Engineer: The target is a BLUF domain-containing protein from Bradyrhizobium japonicum, and the binder is a 78-residue minibinder.

Target sequence: MPGKIVFQVLYTSEAGYAFTRDDLALLLAGARRRNAAVDLTGMLVFAQNLFLQVLEGRAEDVLATFARIEVDSRHKNITTLFRGNAPAGRLFAEWAMGFQLIADADDLPAGLVRVHERINLAQFDHLSALEFLSACQRSLAPA

Starting design: QISFEDIFVLLDPKKNRLGLILPNGQSGKTKIIFREVTKDKIHSIFEVLNGEKIEVIFDLKTKILSVTLNGETRKVKV

This is the structural model for those sequences.
């Protein structure tokens, strides 16, 4: 049987203003609710006022959600790292939106280590972003 | 051309694996040119596109990760 085609959008952005933890909680709750309604899944990382996000699902639903993000004042300077059929299928299936906040080195997920003080989410390309997001997803607590 | 600020190490002690996350299209093109696993350490040397080498050692007893780039070593307790 042919497998299900999964569409993927992967992007970085800057937060539109200085995000507090409460701002992040509101953004995440809305994203989880909307994603669940259309069987979207993904992973979101926030560090140093930058977002790194992947969205996966049916192409029309992913693209509609990304179009909404593109006009959302909470995101600016959006850089698309990948947009298309996911070459490895669905990679981020466990959450409607997985989430990792990284404020400093102590917040890095288990299995991800750095020897420097700064995290620049804008440094990634498509493959390095997927590797980073996958590490973050693996560290999310088992329920 | 690679700096320490560009390097994230993927550390999976359960599988005795070390990996790298590097910027600018290098993550998929890095190759392991040396790998040794003992009861005391996980040791890998990676070669990146420009011939630069990144040596990573994880000490399984002390939990210290060492990264060496261009003769300079940085360490972090995991």
């Amino acid at each position: 049987m042919p497998g299900k085609i999964v569409f993927q959008v992967l992007y970085t952005s800057e937060a539109g203003y200085a995000f507090t933890r409460d701002d992040l909680a509101l953004l995440l709750a809305g994203a989880r609710r909307r994603n669940a309604a259309v069987d979207l899944t993904g992973m979101l990382v926030f560090a140093q006022n930058l977002f790194l996000q992947v969205l996966e699902g049916r192409a029309e639903d992913v693209l509609a959600t990304f179009a909404r993000i593109e006009v959302d004042s909470r995101h600016k300077n959006i850089t698309t790292l990948f947009r298309g059929n996911a070459p490895a299928g669905r990679l981020f299936a466990e959450w409607a939106m997985g989430f990792q906040l990284i404020a400093d080195a102590d917040d890095l997920p288990a299995g991800l280590v750095r020897v420097h003080e700064r995290i620049n989410l804008a440094q990634f390309d498509h493959l390095s972003a997927l590797e980073f997001l996958s590490a973050c997803q693996r560290s999310l607590a088992p329920a | 051309q690679i700096s320490f600020e560009d390097i994230f190490v993927l550390l999976d002690p359960k599988k005795n694996r070390l990996g790298l996350i590097l910027p600018n299209g290098q993550s998929g093109k890095t190759k392991i040119i040396f790998r040794e696993v003992t009861k005391d350490k996980i040791h890998s040397i990676f070669e990146v596109l420009n011939g630069e080498k990144i040596e990573v050692i994880f000490d399984l007893k002390t939990k210290i990760l060492s990264v060496t780039l261009n003769g300079e070593t940085r360490k972090v307790k995991v």

How does it sit?

Analyst: The binder's first strand pairs with a target loop, with backbone hydrogen bonds from binder Val9 to target Val113 and from binder Leu11 to target Gly111. Binder Phe8 and Ile21 rest against target Phe124 and Phe132, while other binder side chains gather around target Val113 and Val115. Residues numbered above 100 are always the target's, and the rest are the binder's. All structures and binding changes here are computed, and none is confirmed by measurement.

Engineer: Arg74, on the seventh strand, lies against Val115. What does Arg74Lys do to affinity?

Analyst: Nothing meaningful is predicted. Lysine still touches Val115, probably because it offers a similar hydrocarbon stem. Elsewhere, Phe8 reaches Leu108 and Ser27 stops packing against Ser128. Arginine stays.

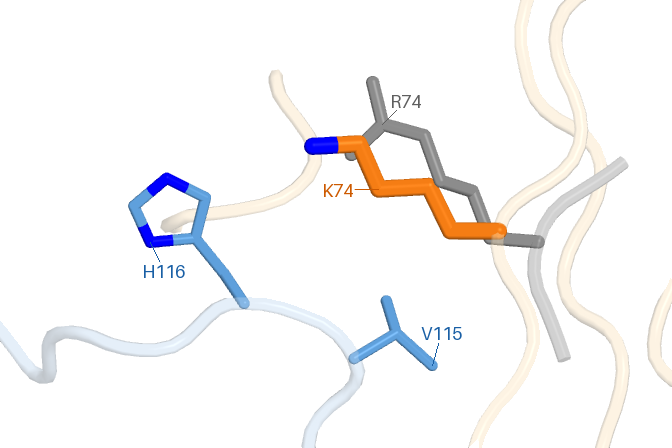
Arg74Lys near Val115 and His116, with the old side chain gray, the new one orange and target residues blue. The close-ups each come from a single predicted structure, whose polar contacts are dashed; the text goes by what most predictions agree on, which may be fewer bonds.

Engineer: Ile21, on the second strand, touches Phe124, Ser128, Glu131 and Phe132, and Val76, on the seventh, touches Val115. What about Ile21Val + Val76Ile?

Analyst: Predicted affinity drops sharply, and the binder has no reliable placement. Shortening residue 21 may leave a gap beside the target's aromatic rings, but this pair cannot separate the two effects.

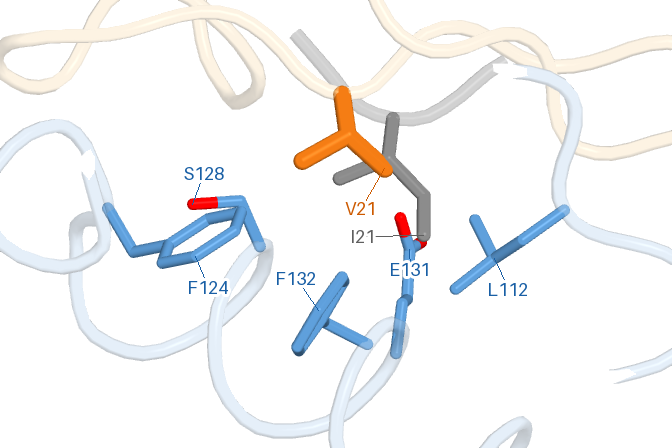
Ile21Val with target Leu112, Phe124, Ser128, Glu131 and Phe132.

Engineer: Phe8, on the first strand, sits among Leu112, Arg114, Ile119, Phe124 and Phe132. Should I expect Phe8Glu to boost binding?

Analyst: No, expect a steep decline, with no dependable bound arrangement. Glutamate probably fails because it removes a ring from a largely hydrophobic pocket and puts a charge there, even with Arg114 nearby.

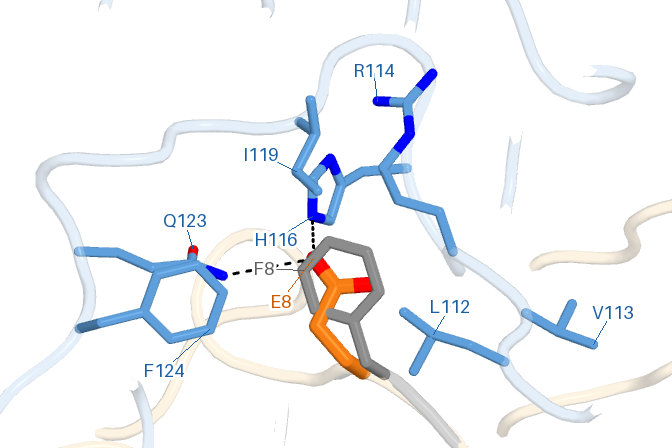
Phe8Glu with target Leu112, Arg114, Ile119 and Phe124.

Engineer: Loop residue Glu5 rests on His116, and Arg74 on Val115. If Glu5Asp + Arg74Tyr were built, would it beat the best design so far?

Analyst: It is predicted to fall far short, and how it would dock is uncertain. Aspartate may lack reach, or tyrosine may fit poorly where a flexible chain did. Neither is isolated.

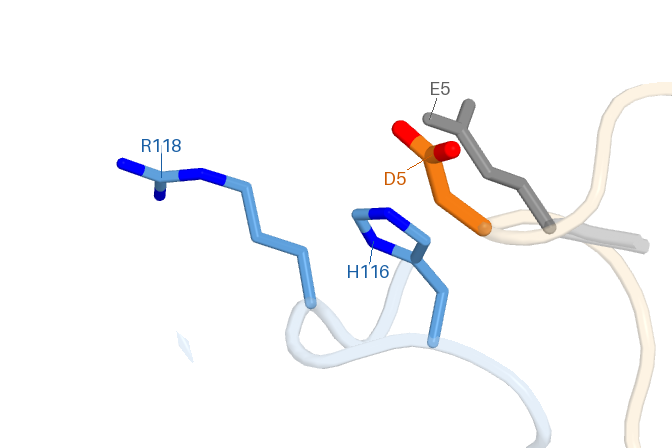
Glu5Asp beside target His116 and Arg118.

Engineer: Loop residue Ser27 touches Ser128 and hydrogen-bonds to Glu131, while Leu65, on the sixth strand, meets Val113. Does Ser27Asn + Leu65Tyr weaken or strengthen the association?

Analyst: It greatly weakens it in the prediction, leaving no trustworthy pose. Both side chains grow, so crowding is plausible at either site.

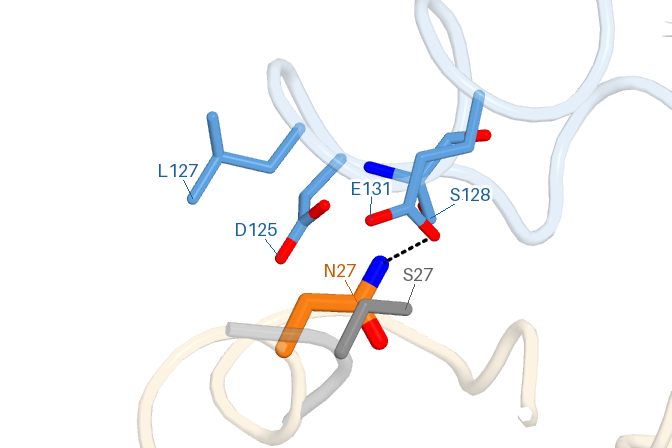
Ser27Asn with target Asp125, Leu127, Ser128 and Glu131.

Engineer: Gly25, in a loop, hydrogen-bonds to Asp125 through its backbone, and Val76 touches Val115. Good or bad for binding: Gly25Asn + Val76Ile?

Analyst: Neither, as modelled, so the starting design remains the best so far. Asn25 keeps the backbone bond, Ile76 reaches Val113 as well as Val115, and Ile7 gains packing and a backbone bond with Val115. Isoleucine seems tolerable here, which points to Ile21Val as the likelier cause of the earlier loss.

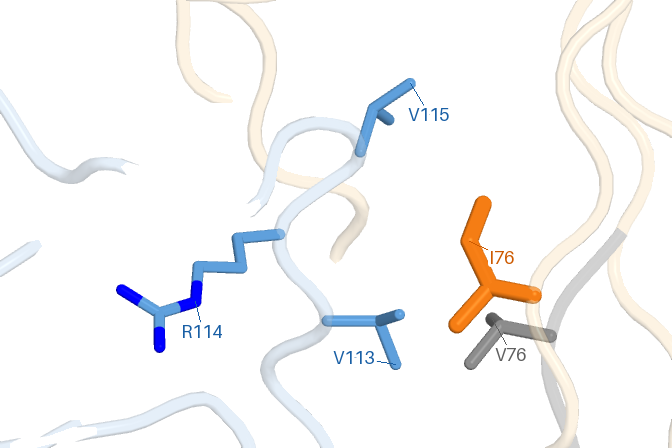
Val76Ile beside target Val113, Arg114 and Val115.

Engineer: Back to Phe8, between Leu112, Arg114, Ile119, Phe124 and Phe132. What does Phe8Trp do to affinity?

Analyst: It raises predicted affinity substantially. Tryptophan keeps all those neighbors and adds Leu108, while Val9 now packs against Val113. The larger ring system probably fills the pocket more completely, which fits its rejection of glutamate. This becomes the best design so far, and further mutants build on it.

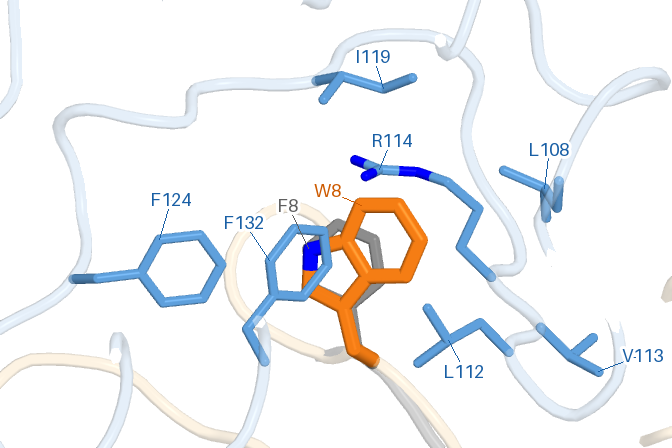
Phe8Trp among target Leu108, Leu112, Arg114, Ile119, Phe124 and Phe132.

Engineer: In that design, Leu10 on the first strand leans on Leu112. A basic question: what does Leu10Ala do to affinity?

Analyst: It reduces computed affinity a great deal. Alanine only grazes Gly111, and its methyl group is probably too short to cover Leu112.

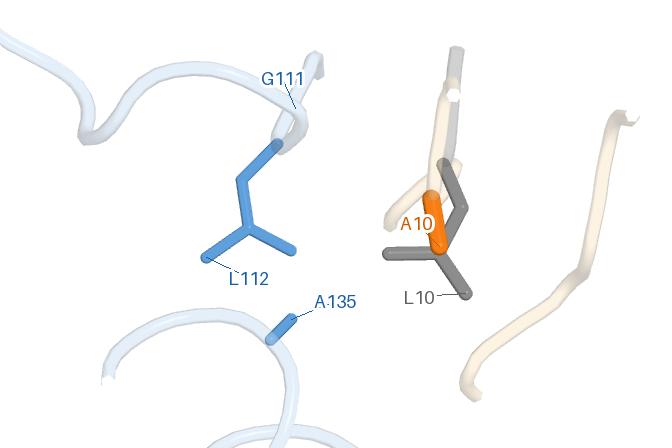
Leu10Ala near target Gly111, Leu112 and Ala135.

Engineer: Val9 meets Val113 through both backbone bonding and packing. Should I expect Val9Thr to boost binding?

Analyst: No, expect a decline. Threonine keeps both contacts, and new ones appear from Ile7 to His116 and from Asn24 to Gln123 and Asp125, so contacts alone don't explain it. A hydroxyl may suit the nonpolar Val113 less well than the methyl it replaces.

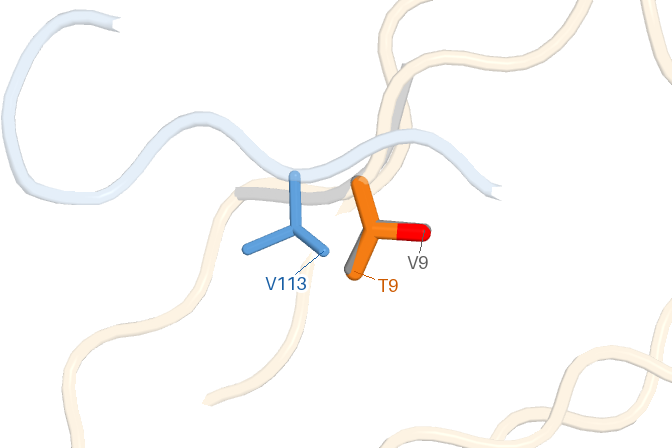
Val9Thr beside target Val113.

Engineer: Glu5 now has a backbone bond to His116 as well as packing there, and loop residue Pro23 touches Gln123. Would Glu5Ser + Pro23Trp beat the best design so far?

Analyst: It is expected to fall well short, with no convincing docked position. Serine gives up length and charge near Arg118, while tryptophan adds bulk and removes proline's constraint on the loop. Either could be responsible.

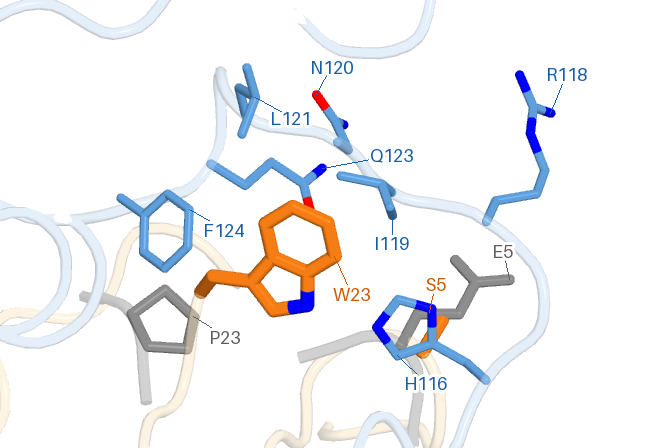
Pro23Trp + Glu5Ser with target His116, Arg118, Gln123 and Phe124.

Engineer: Loop residue Leu60 has no lasting contact with the target, and Val76 touches Val115. Does Leu60Lys + Val76Ile weaken or strengthen the association?

Analyst: It weakens the modelled association severely. Ile76 again spans Val113 and Val115, and Ile7 meets Val115, but Val9 and Leu10 lose their packing against Val113 and Leu112. Lys60 stays off the target. Since Ile76 was tolerated in an earlier background, I suspect lysine disturbs the binder's own packing, though it is not isolated.

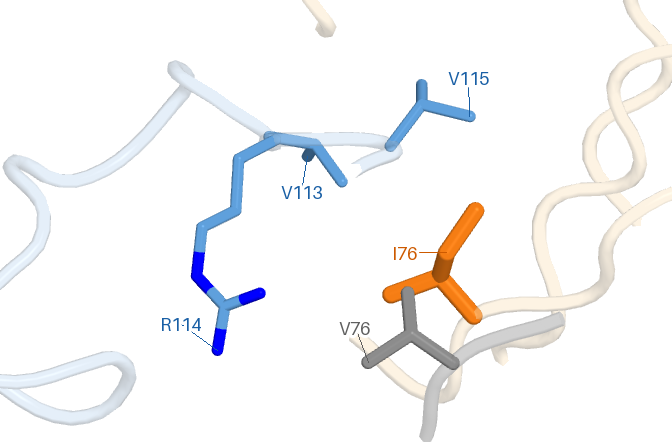
Val76Ile with target Val113, Arg114 and Val115.

Engineer: In the opening loop, Phe4 rests on Val115 and bonds to His116 through its backbone, while Asp6 hydrogen-bonds to Gln123. Good or bad for binding: Phe4Ile + Asp6His?

Analyst: Very bad, by prediction. Ile4 merely brushes Val115 and His116, and His6 scarcely reaches His116 and Gln123. Glu5 loses its packing on His116, although Ile7 gains a backbone bond there. The loop seems to loosen, through either mutation or both.

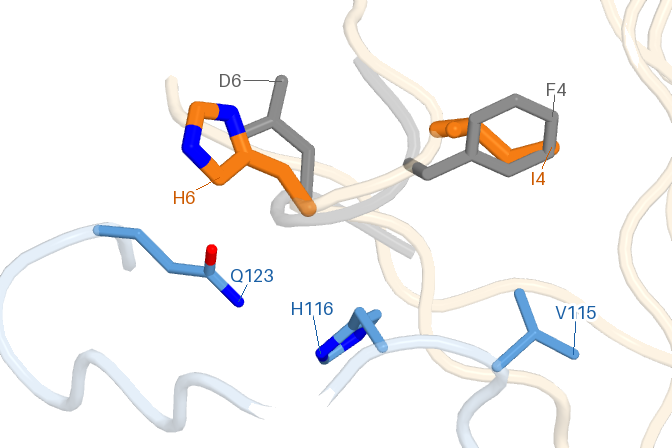
Phe4Ile + Asp6His near target Val115, His116 and Gln123.

Engineer: Take Val9 again, bonded to and packed against Val113. What does Val9Ala do to affinity?

Analyst: It lowers predicted affinity. The backbone bond survives, but the packing goes. Together with threonine, this suggests the position needs both bulk and nonpolar character.

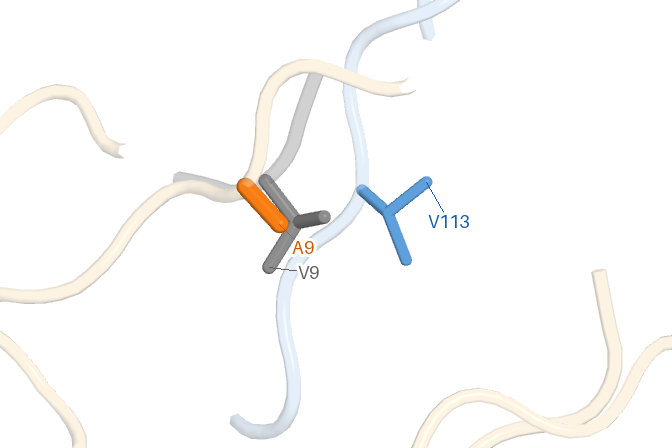
Val9Ala beside target Val113.

Engineer: And Leu10, lying against Leu112: what does Leu10Asn do?

Analyst: It cuts computed affinity sharply. Asparagine hydrogen-bonds to Arg138 but leaves Leu112, and Val9 loses its packing on Val113. Ser27 trades its Glu131 bond for bonds to Asp125 and the Ser128 backbone. The new polar contacts apparently cannot repay the lost packing.

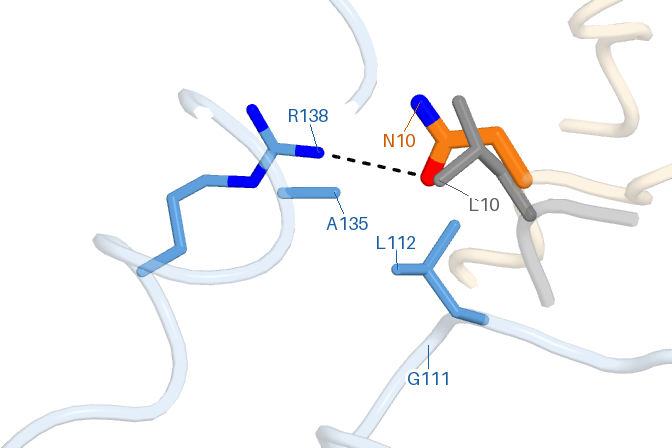
Leu10Asn with target Gly111, Leu112, Ala135 and Arg138.

Engineer: Gly25 still has its backbone bond to Asp125. Should I expect Gly25Asn alone to boost binding?

Analyst: No, expect essentially no change. Asparagine makes only faint contact with Asp125, so that bond seems to contribute little. Glycine stays.

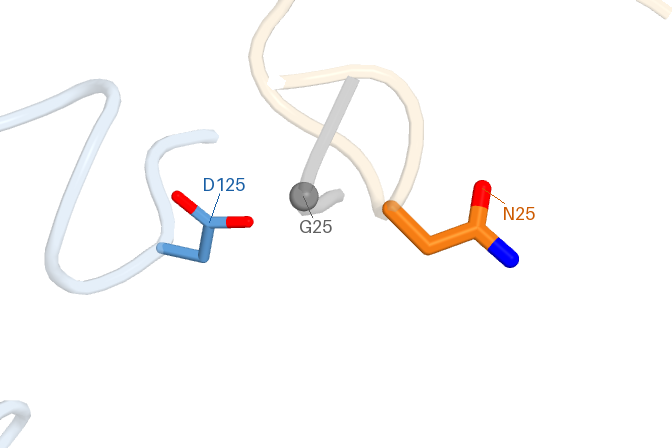
Gly25Asn near target Asp125.

Engineer: Leu10 packs against Leu112, while Phe34, on the third strand, makes no consistent target contact. Would Leu10Gln + Phe34Leu beat the best design so far?

Analyst: Most likely yes, according to the prediction, and both mutations are carried forward. Gln10 lightly touches Gly111, Leu112, Ala135 and Arg138, and Leu34 stays off the target. Elsewhere, Ile7 gains a backbone bond to Arg114, Ser27 meets Leu127, and Arg74 hydrogen-bonds to His116. Glutamine's length may serve where alanine and asparagine fall short, or Leu34 may adjust the fold. Neither can be credited alone.

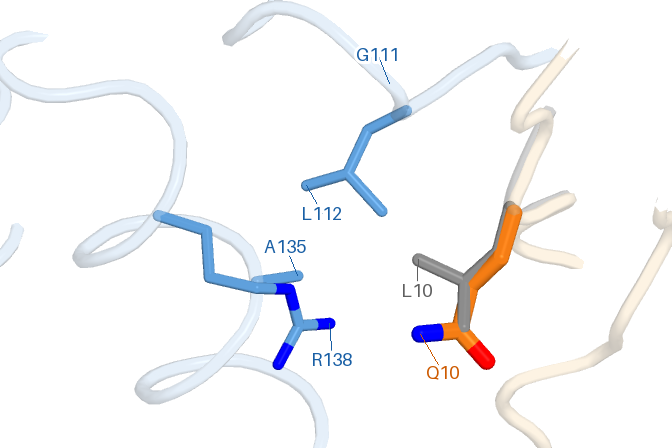
Leu10Gln with target Gly111, Leu112, Ala135 and Arg138.

Engineer: Loop residue Leu22 just grazes Ser128, while Ser27 touches Leu127 and Ser128 and bonds to Glu131. Does Leu22Phe + Ser27Gly weaken or strengthen the association?

Analyst: It weakens the predicted association greatly. Phe22 and Pro23 form backbone bonds to Ser128, but Gly27 has no stable target contact and Ile7 loses its bond to Arg114. Removing serine's hydroxyl may release the loop from the target helix, or the new ring may shift it.

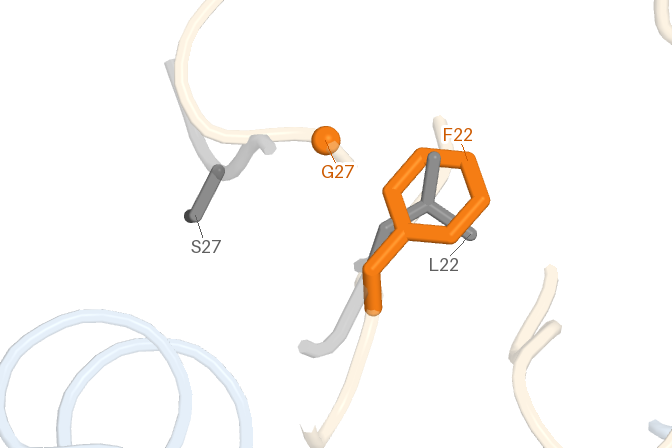
Ser27Gly + Leu22Phe, with the old binder laid onto the new pose and no target residue close enough to draw.

Engineer: Which design comes out best overall?

Analyst: The one carrying Phe8Trp + Leu10Gln + Phe34Leu. It is predicted to bind far better than the starting design, with a confidently modelled interface.

Final design: QISFEDIWVQLDPKKNRLGLILPNGQSGKTKIILREVTKDKIHSIFEVLNGEKIEVIFDLKTKILSVTLNGETRKVKV

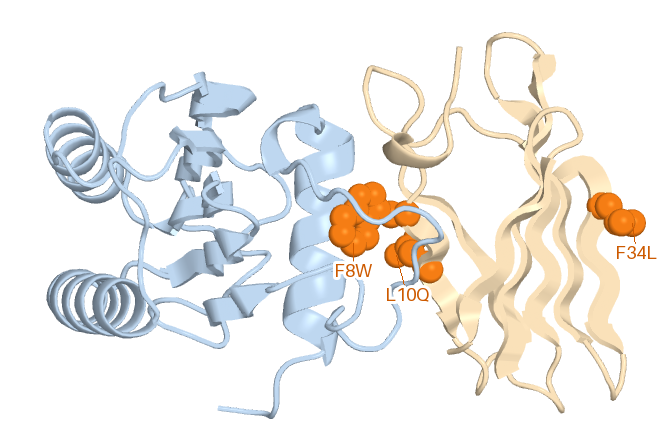
The whole final complex, with the target pale blue, the binder pale orange and side chains that differ from the start as orange spheres.

Engineer: What does this target want from a binder?

Analyst: The predictions favor a strand paired with target Gly111 and Val113, carrying a large aromatic at binder position 8. Tryptophan does best there, filling the pocket of Leu108, Leu112, Ile119, Phe124 and Phe132 and, in the final design, hydrogen-bonding to Gln123. Position 9 favors nonpolar, branched valine. Position 10 appears to need reach toward Leu112, from leucine or from glutamine accompanied by Leu34.

Around that strand, the favored design keeps hydrophobic side chains at 4, 65, 67, 76 and 78 against Val113 and Val115, a long stem at 74, and Ile21 against Phe132. At the edges, Glu5 forms a salt bridge with Arg118 and Ser27 bonds to Glu131, though evidence for keeping 4, 5, 21, 27 and 65 comes only from paired mutations.

The predictions argue against glutamate in the aromatic pocket, alanine or threonine at 9, and alanine or asparagine at 10. They also caution against trading hydrophobic packing for extra hydrogen bonds, or assuming that residues away from the interface are free to change.